# Substitutions in a nanobody designed against thioredoxin domain-containing protein C21C3.12c

The target was thioredoxin domain-containing protein C21C3.12c from Schizosaccharomyces.

Target sequence: MLLPLKESLESTLANVAKNETLFVAYLASVDPRTKQPWCPTVRAALPLFNNAFNSSKKLNVVHVYVGNMPQWKTPHNEFRVKFGISAVPTLGKYTRDAQGNLKTSLLVDYDCLDANKFSKFIDI

Starting nanobody, numbered sequentially along the chain: QLQLVESGGGLVQAGGSMRLSCAASRNDDVFIDGWHRQAPGKQRELVAKIGVVQINYADSVKGRFTISRDNTKNTVYLQMNSLKVEDTAVYYCAAKDFSESKYYWGQGTQVTVSS

All structures and outcomes were computed predictions, and nothing was measured in the laboratory.

1. The substitution p.Phe31Tyr added a hydroxyl group to a ring in the nanobody's CDR1 that rested against target Val81 and Lys82. Relative to the starting design, the result was a predicted loss. The mutant could not be placed reliably on the target, so the cause was uncertain, but the site may have lacked room or a partner for the hydroxyl.

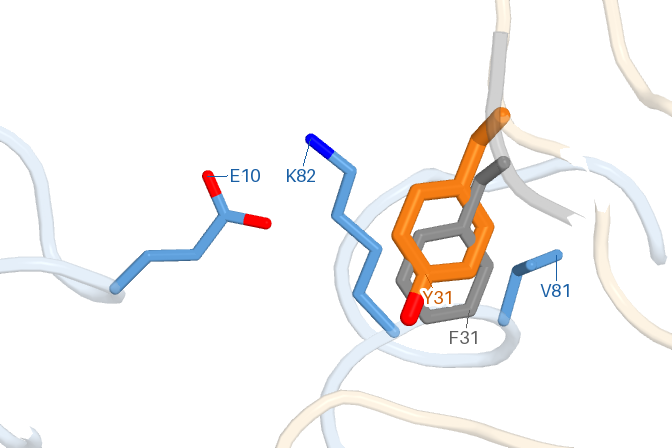
The p.Phe31Tyr substitution, with the old side chain in gray, the new one in orange and target Glu10, Val81 and Lys82 in blue. The close-ups each come from a single predicted structure, whose polar contacts are dashed; only those that persist from model to model count as bonds in the text.

2. In p.Phe31Glu, the same ring on target Val81 and Lys82 gave way to an acidic side chain. The calculation disfavored this mutant and gave no dependable binding arrangement. Although glutamate could in principle pair with Lys82, losing the nonpolar cover over Val81 probably mattered more.

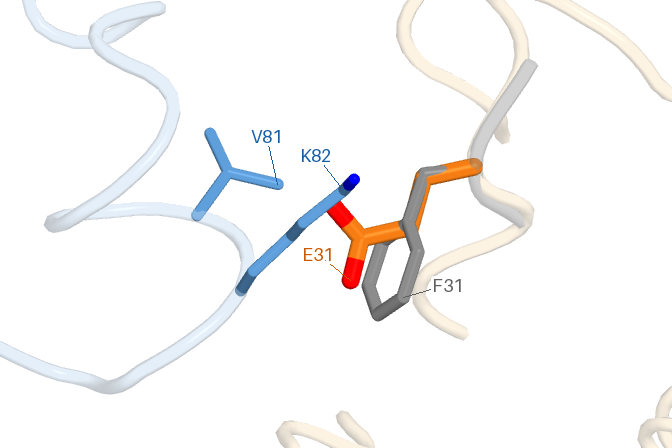
The p.Phe31Glu mutant superimposed on the earlier design's pose, with target Val81 and Lys82.

3. Binder Val52 in CDR2 lay against target Glu10, Lys82 and Phe83, and its backbone formed a hydrogen bond with that of Lys82. Its replacement, p.Val52Gln, was predicted to be damaging. No new contacts could be assigned with confidence; a longer, polar side chain may have fitted poorly where the two backbones met.

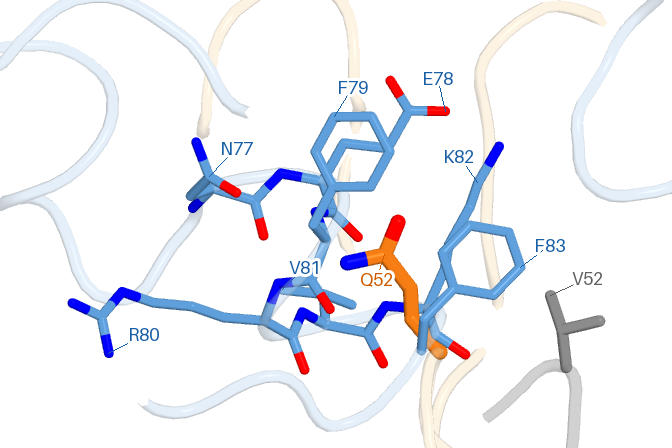
The p.Val52Gln mutant overlaid on the earlier design's pose, beside target Asn77 through Phe83.

4. With p.Val52Leu, the side chain facing target Glu10, Lys82 and Phe83 stayed hydrophobic but grew by one carbon. A predicted loss followed, and the docking was uncertain. Hydrophobicity alone thus seemed insufficient, and valine's compact, beta-branched shape, which suits an extended backbone, may have been important.

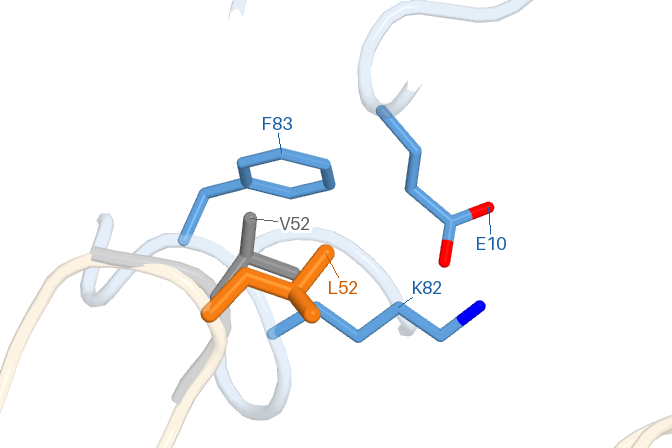
The p.Val52Leu substitution among target Glu10, Lys82 and Phe83.

5. The neighboring CDR2 residue, Val53, contacted target Tyr94, Leu102 and Thr104, and p.Val53Tyr put an aromatic ring in its place. This mutant was disfavored by the calculation. Its position on the target remained unresolved, possibly because the ring was too large for the space that valine occupied.

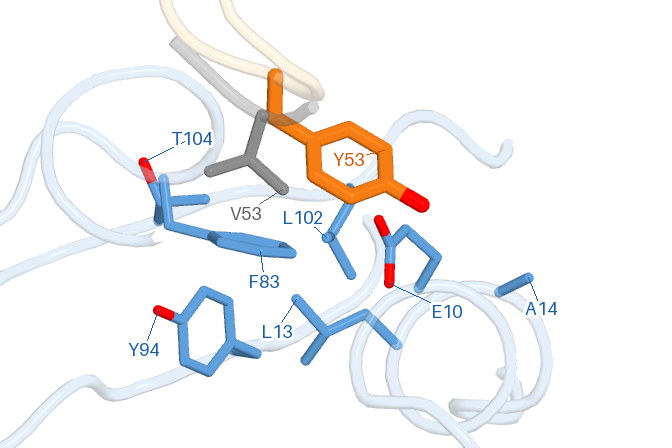
The p.Val53Tyr substitution, with target residues including Phe83, Tyr94, Leu102 and Thr104.

6. The substitution p.Val53Ile kept the beta branch of the valine that met target Tyr94, Leu102 and Thr104 and added one carbon. It was predicted to be damaging, and no trustworthy complex emerged. Together with the tyrosine mutant, this suggested little spare room at position 53.

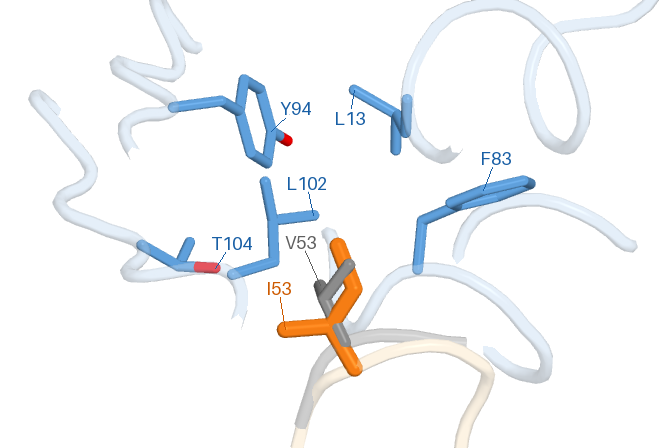
The p.Val53Ile substitution near target Leu13, Phe83, Tyr94, Leu102 and Thr104.

7. In p.Val52Trp, an indole replaced the small side chain lodged against target Glu10, Lys82 and Phe83. The calculation returned a loss and no well-defined binding mode. Like glutamine and leucine, tryptophan is larger than valine and lacks its beta branch, so all three may have disturbed the backbone hydrogen bond to Lys82.

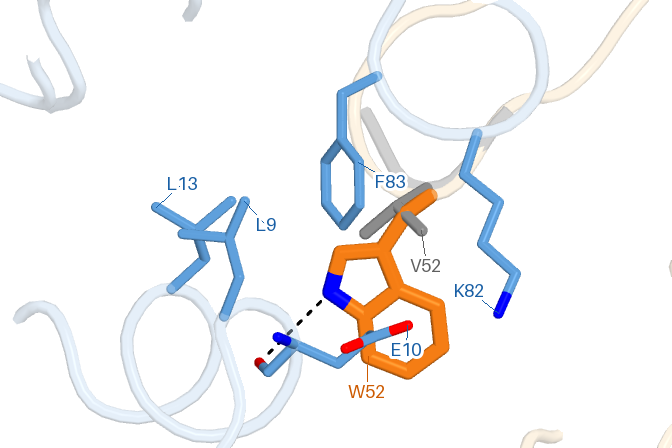
The p.Val52Trp substitution with target Leu9, Glu10, Leu13, Lys82 and Phe83.

8. Binder Tyr103 in CDR3 leaned on target His76, and p.Tyr103Arg exchanged its ring for a long, positively charged side chain. The outcome was a predicted loss. The modelled complex was too uncertain to explain it, although arginine's length or charge may have been unsuitable beside the histidine.

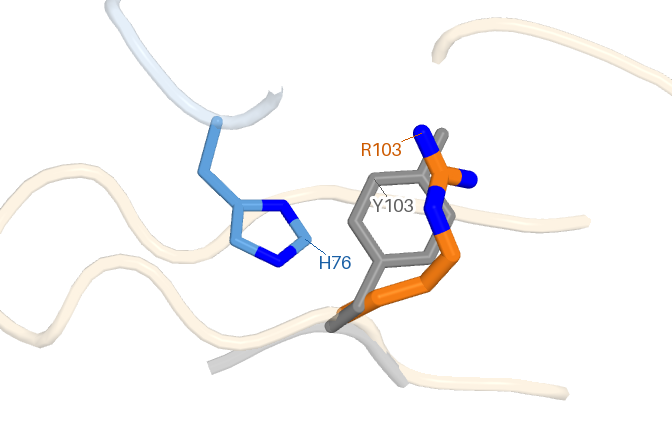
The p.Tyr103Arg mutant superimposed on the earlier design's pose, with target His76.

9. The substitution p.Phe98Leu removed a CDR3 ring that spanned target Glu78, Val81 and Lys82, leaving a smaller hydrophobic group. The calculation disfavored it and did not settle on a reliable orientation. A broad, flat ring probably covered Val81 and the aliphatic parts of its charged neighbors on this helix better than leucine could.

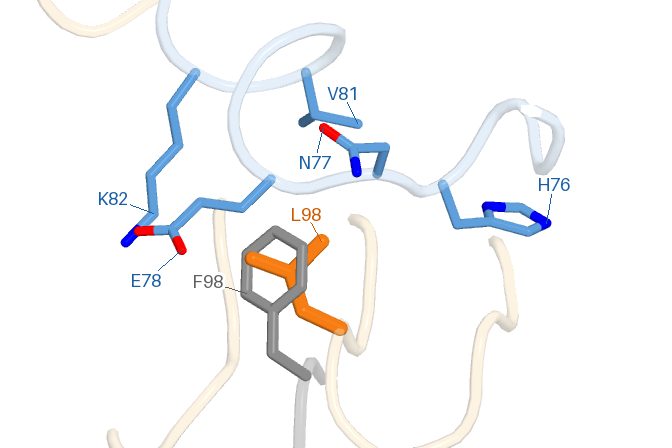
The p.Phe98Leu substitution facing target His76, Asn77, Glu78, Val81 and Lys82.

10. Binder Gly51 in CDR2 only grazed target Val81 and Lys82. Giving it an acidic side chain, in p.Gly51Glu, was predicted to be damaging. The mutant's contacts could not be established, but the added atoms may have crowded the interface or restricted a backbone conformation that glycine allowed.

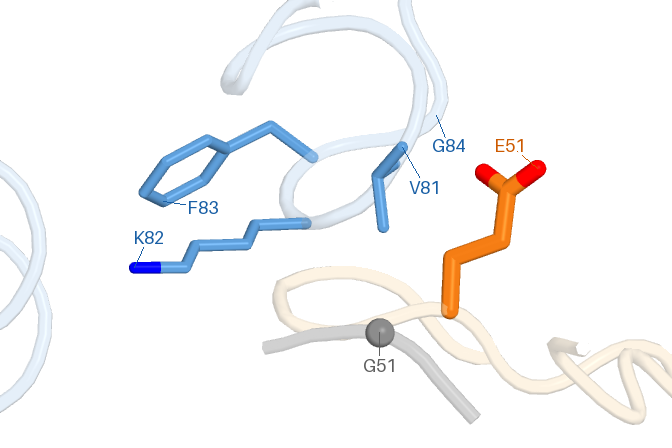
The p.Gly51Glu substitution beside target Val81 through Gly84.

11. With p.Phe31Asp, a short carboxylate side chain replaced the ring covering target Val81 and Lys82. This brought a predicted loss, without a credible placement of the nanobody. Tyrosine, glutamate and aspartate all added polarity at position 31, and their shared outcome pointed to a preference for a wholly nonpolar ring.

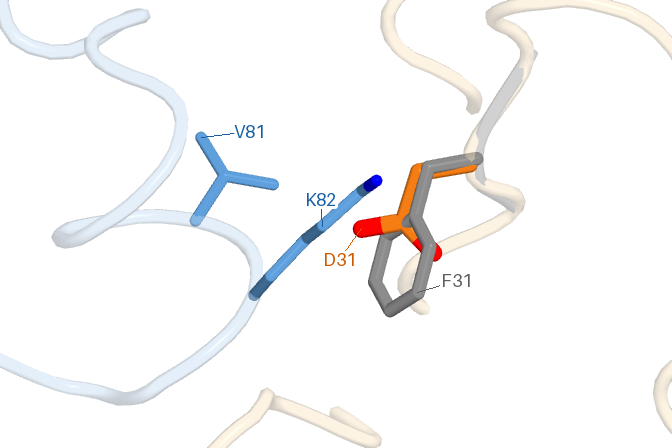
The p.Phe31Asp mutant overlaid on the earlier design's pose, with target Val81 and Lys82.

12. The substitution p.Gly51Trp placed a bulky aromatic group where glycine had made slight contact with target Val81 and Lys82. It was disfavored by the calculation, and its binding geometry was indeterminate. The losses with two such different side chains suggested a constraint of space or backbone shape. The starting sequence remained the best design so far.

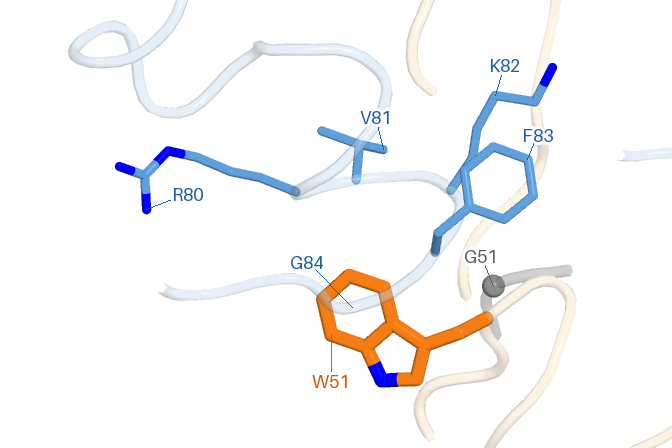
The p.Gly51Trp substitution beside target Arg80 through Gly84.

13. Binder Lys96 in CDR3 lay against target His76, and p.Lys96Gln replaced its charged amine with a neutral amide. The result was a predicted gain. Gln96 formed a hydrogen bond to His76 and packed against both His76 and Val81, while binder Val53 lost its contact with target Thr104. The amide, able to donate or accept a hydrogen bond, probably suited the histidine better than a positive charge did. This mutant became the best design so far.

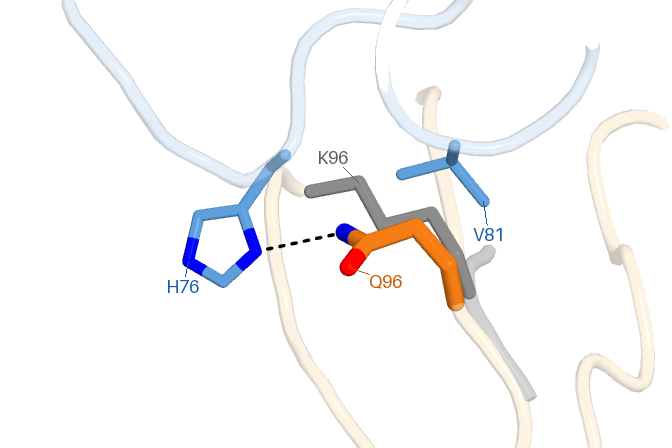
The p.Lys96Gln substitution with target His76 and Val81.

14. In the design carrying Gln96, binder Tyr103 only brushed target His76, and p.Tyr103Thr reduced it to a small, beta-branched residue. The calculation strongly favored this mutant. Thr103 itself remained marginal to His76, but contacts shifted elsewhere: binder Asp33 met target Val81, binder Phe98 reached target Asn77, and the backbone of binder Ser101 formed a hydrogen bond to His76. Gln96 kept its hydrogen bond to His76 but no longer packed against it. Removing bulk, which arginine had not done in the earlier background, may have let CDR3 settle more closely. Gln96 and Thr103 were both carried forward.

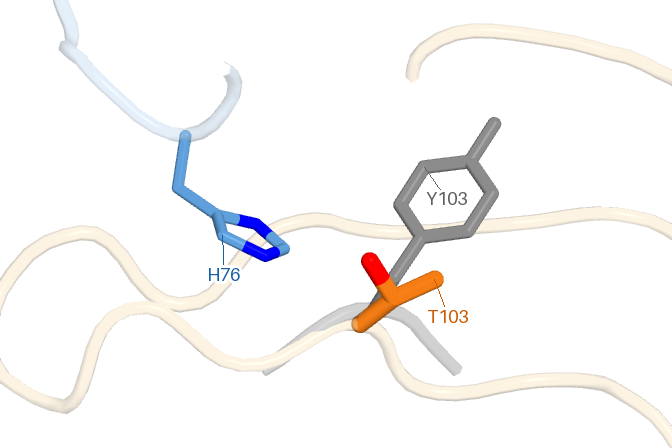
The p.Tyr103Thr substitution next to target His76.

15. The substitution p.Ser101Pro altered a CDR3 serine that both rested on target His76 and hydrogen-bonded to it through the backbone. It was predicted to be tolerated, performing about as well as the best design so far. Pro101 retained the packing but not the hydrogen bond, so either that bond contributed little or a stiffer loop compensated for it. Ser101 was kept.

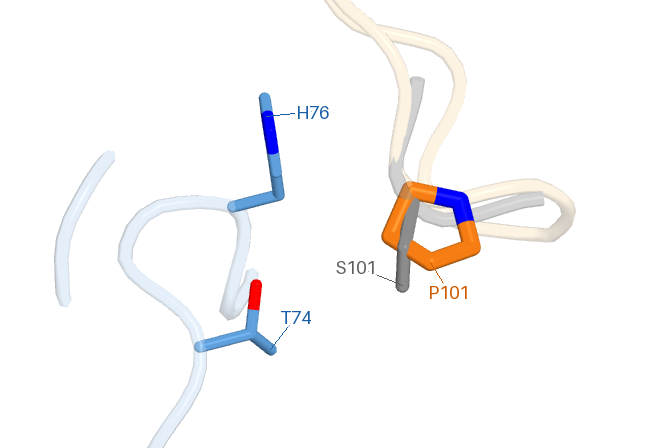
The p.Ser101Pro substitution with target Thr74 and His76.

16. Binder Lys102 in CDR3 made only glancing contact with target His76, and p.Lys102Ser shortened it and removed its charge. The calculation showed no appreciable change, and the substitution was not adopted. Serine was similarly peripheral to His76, which implied that lysine's charge added little to predicted binding.

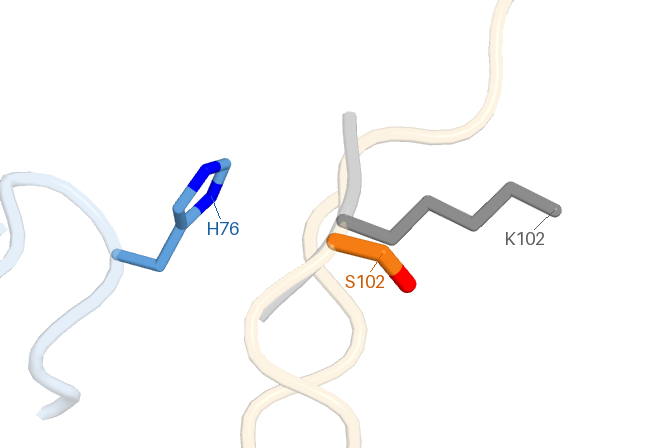
The p.Lys102Ser substitution near target His76.

17. Binder Gln54 in CDR2 formed a hydrogen bond to the backbone of target Val81 and lay over Phe83 and Gly84. The shorter, acidic replacement p.Gln54Asp produced a predicted loss against the best design so far. Asp54 lacked the hydrogen bond and merely skimmed target Lys82, Phe83 and Gly84. It probably fell short of the surface, and its carboxylate could not donate a hydrogen bond to a backbone carbonyl as an amide can. Gln54 was retained.

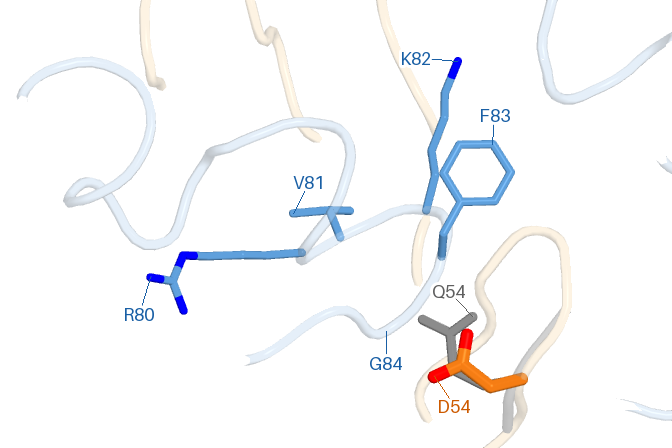
The p.Gln54Asp substitution beside target Arg80 through Gly84.

18. In p.Lys102Val, a branched hydrophobic residue replaced the lysine at the fringe of target His76. The effect was predicted to be neutral, and Lys102 stayed. Valine scarcely reached His76 either, and the similar outcomes for charged, polar and nonpolar residues suggested that this side chain lay largely outside the interface.

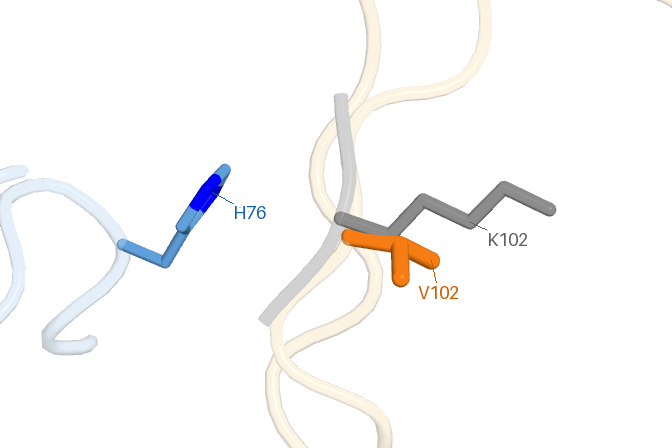
The p.Lys102Val substitution near target His76.

The best design overall combined p.Lys96Gln and p.Tyr103Thr. It represented a large predicted gain over the starting nanobody, and its interface was modelled with moderate confidence.

Final sequence: QLQLVESGGGLVQAGGSMRLSCAASRNDDVFIDGWHRQAPGKQRELVAKIGVVQINYADSVKGRFTISRDNTKNTVYLQMNSLKVEDTAVYYCAAQDFSESKTYWGQGTQVTVSS

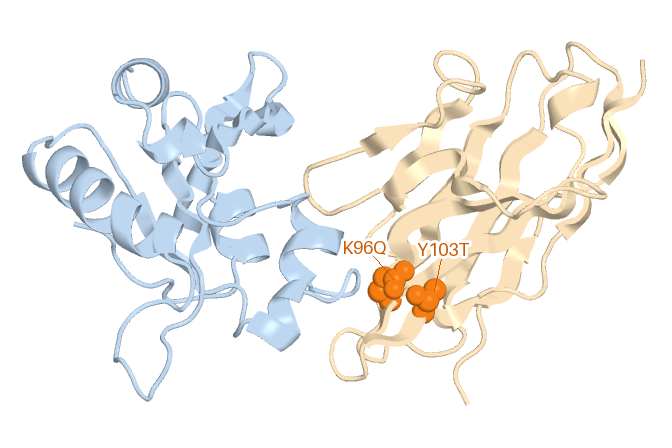
The whole final complex, with the target in pale blue, the binder in pale orange and the side chains from p.Lys96Gln and p.Tyr103Thr as orange spheres.

The predictions favored a binder that covered target Val81 and Lys82 with nonpolar side chains and made hydrogen bonds nearby. Phenylalanine was preferred at binder positions 31 and 98, and Asp33 also packed against Val81, although it was never varied. In CDR2, the calculation preferred glycine at 51, a compact valine at 52 pairing with the backbone of target Lys82, and valine at 53, which lay against target Phe83 in the final model. Glutamine suited position 54, where it reached the target backbone at Val81, and position 96, where it bonded to target His76. Alongside Gln96, a small threonine was strongly favored at 103, apparently through its effect on other contacts, whereas 101 accepted proline and 102 accepted serine or valine. The predictions argued against added polarity at 31, a side chain at 51, larger residues at 52 or 53, aspartate at 54, leucine in place of the ring at 98, and arginine at 103.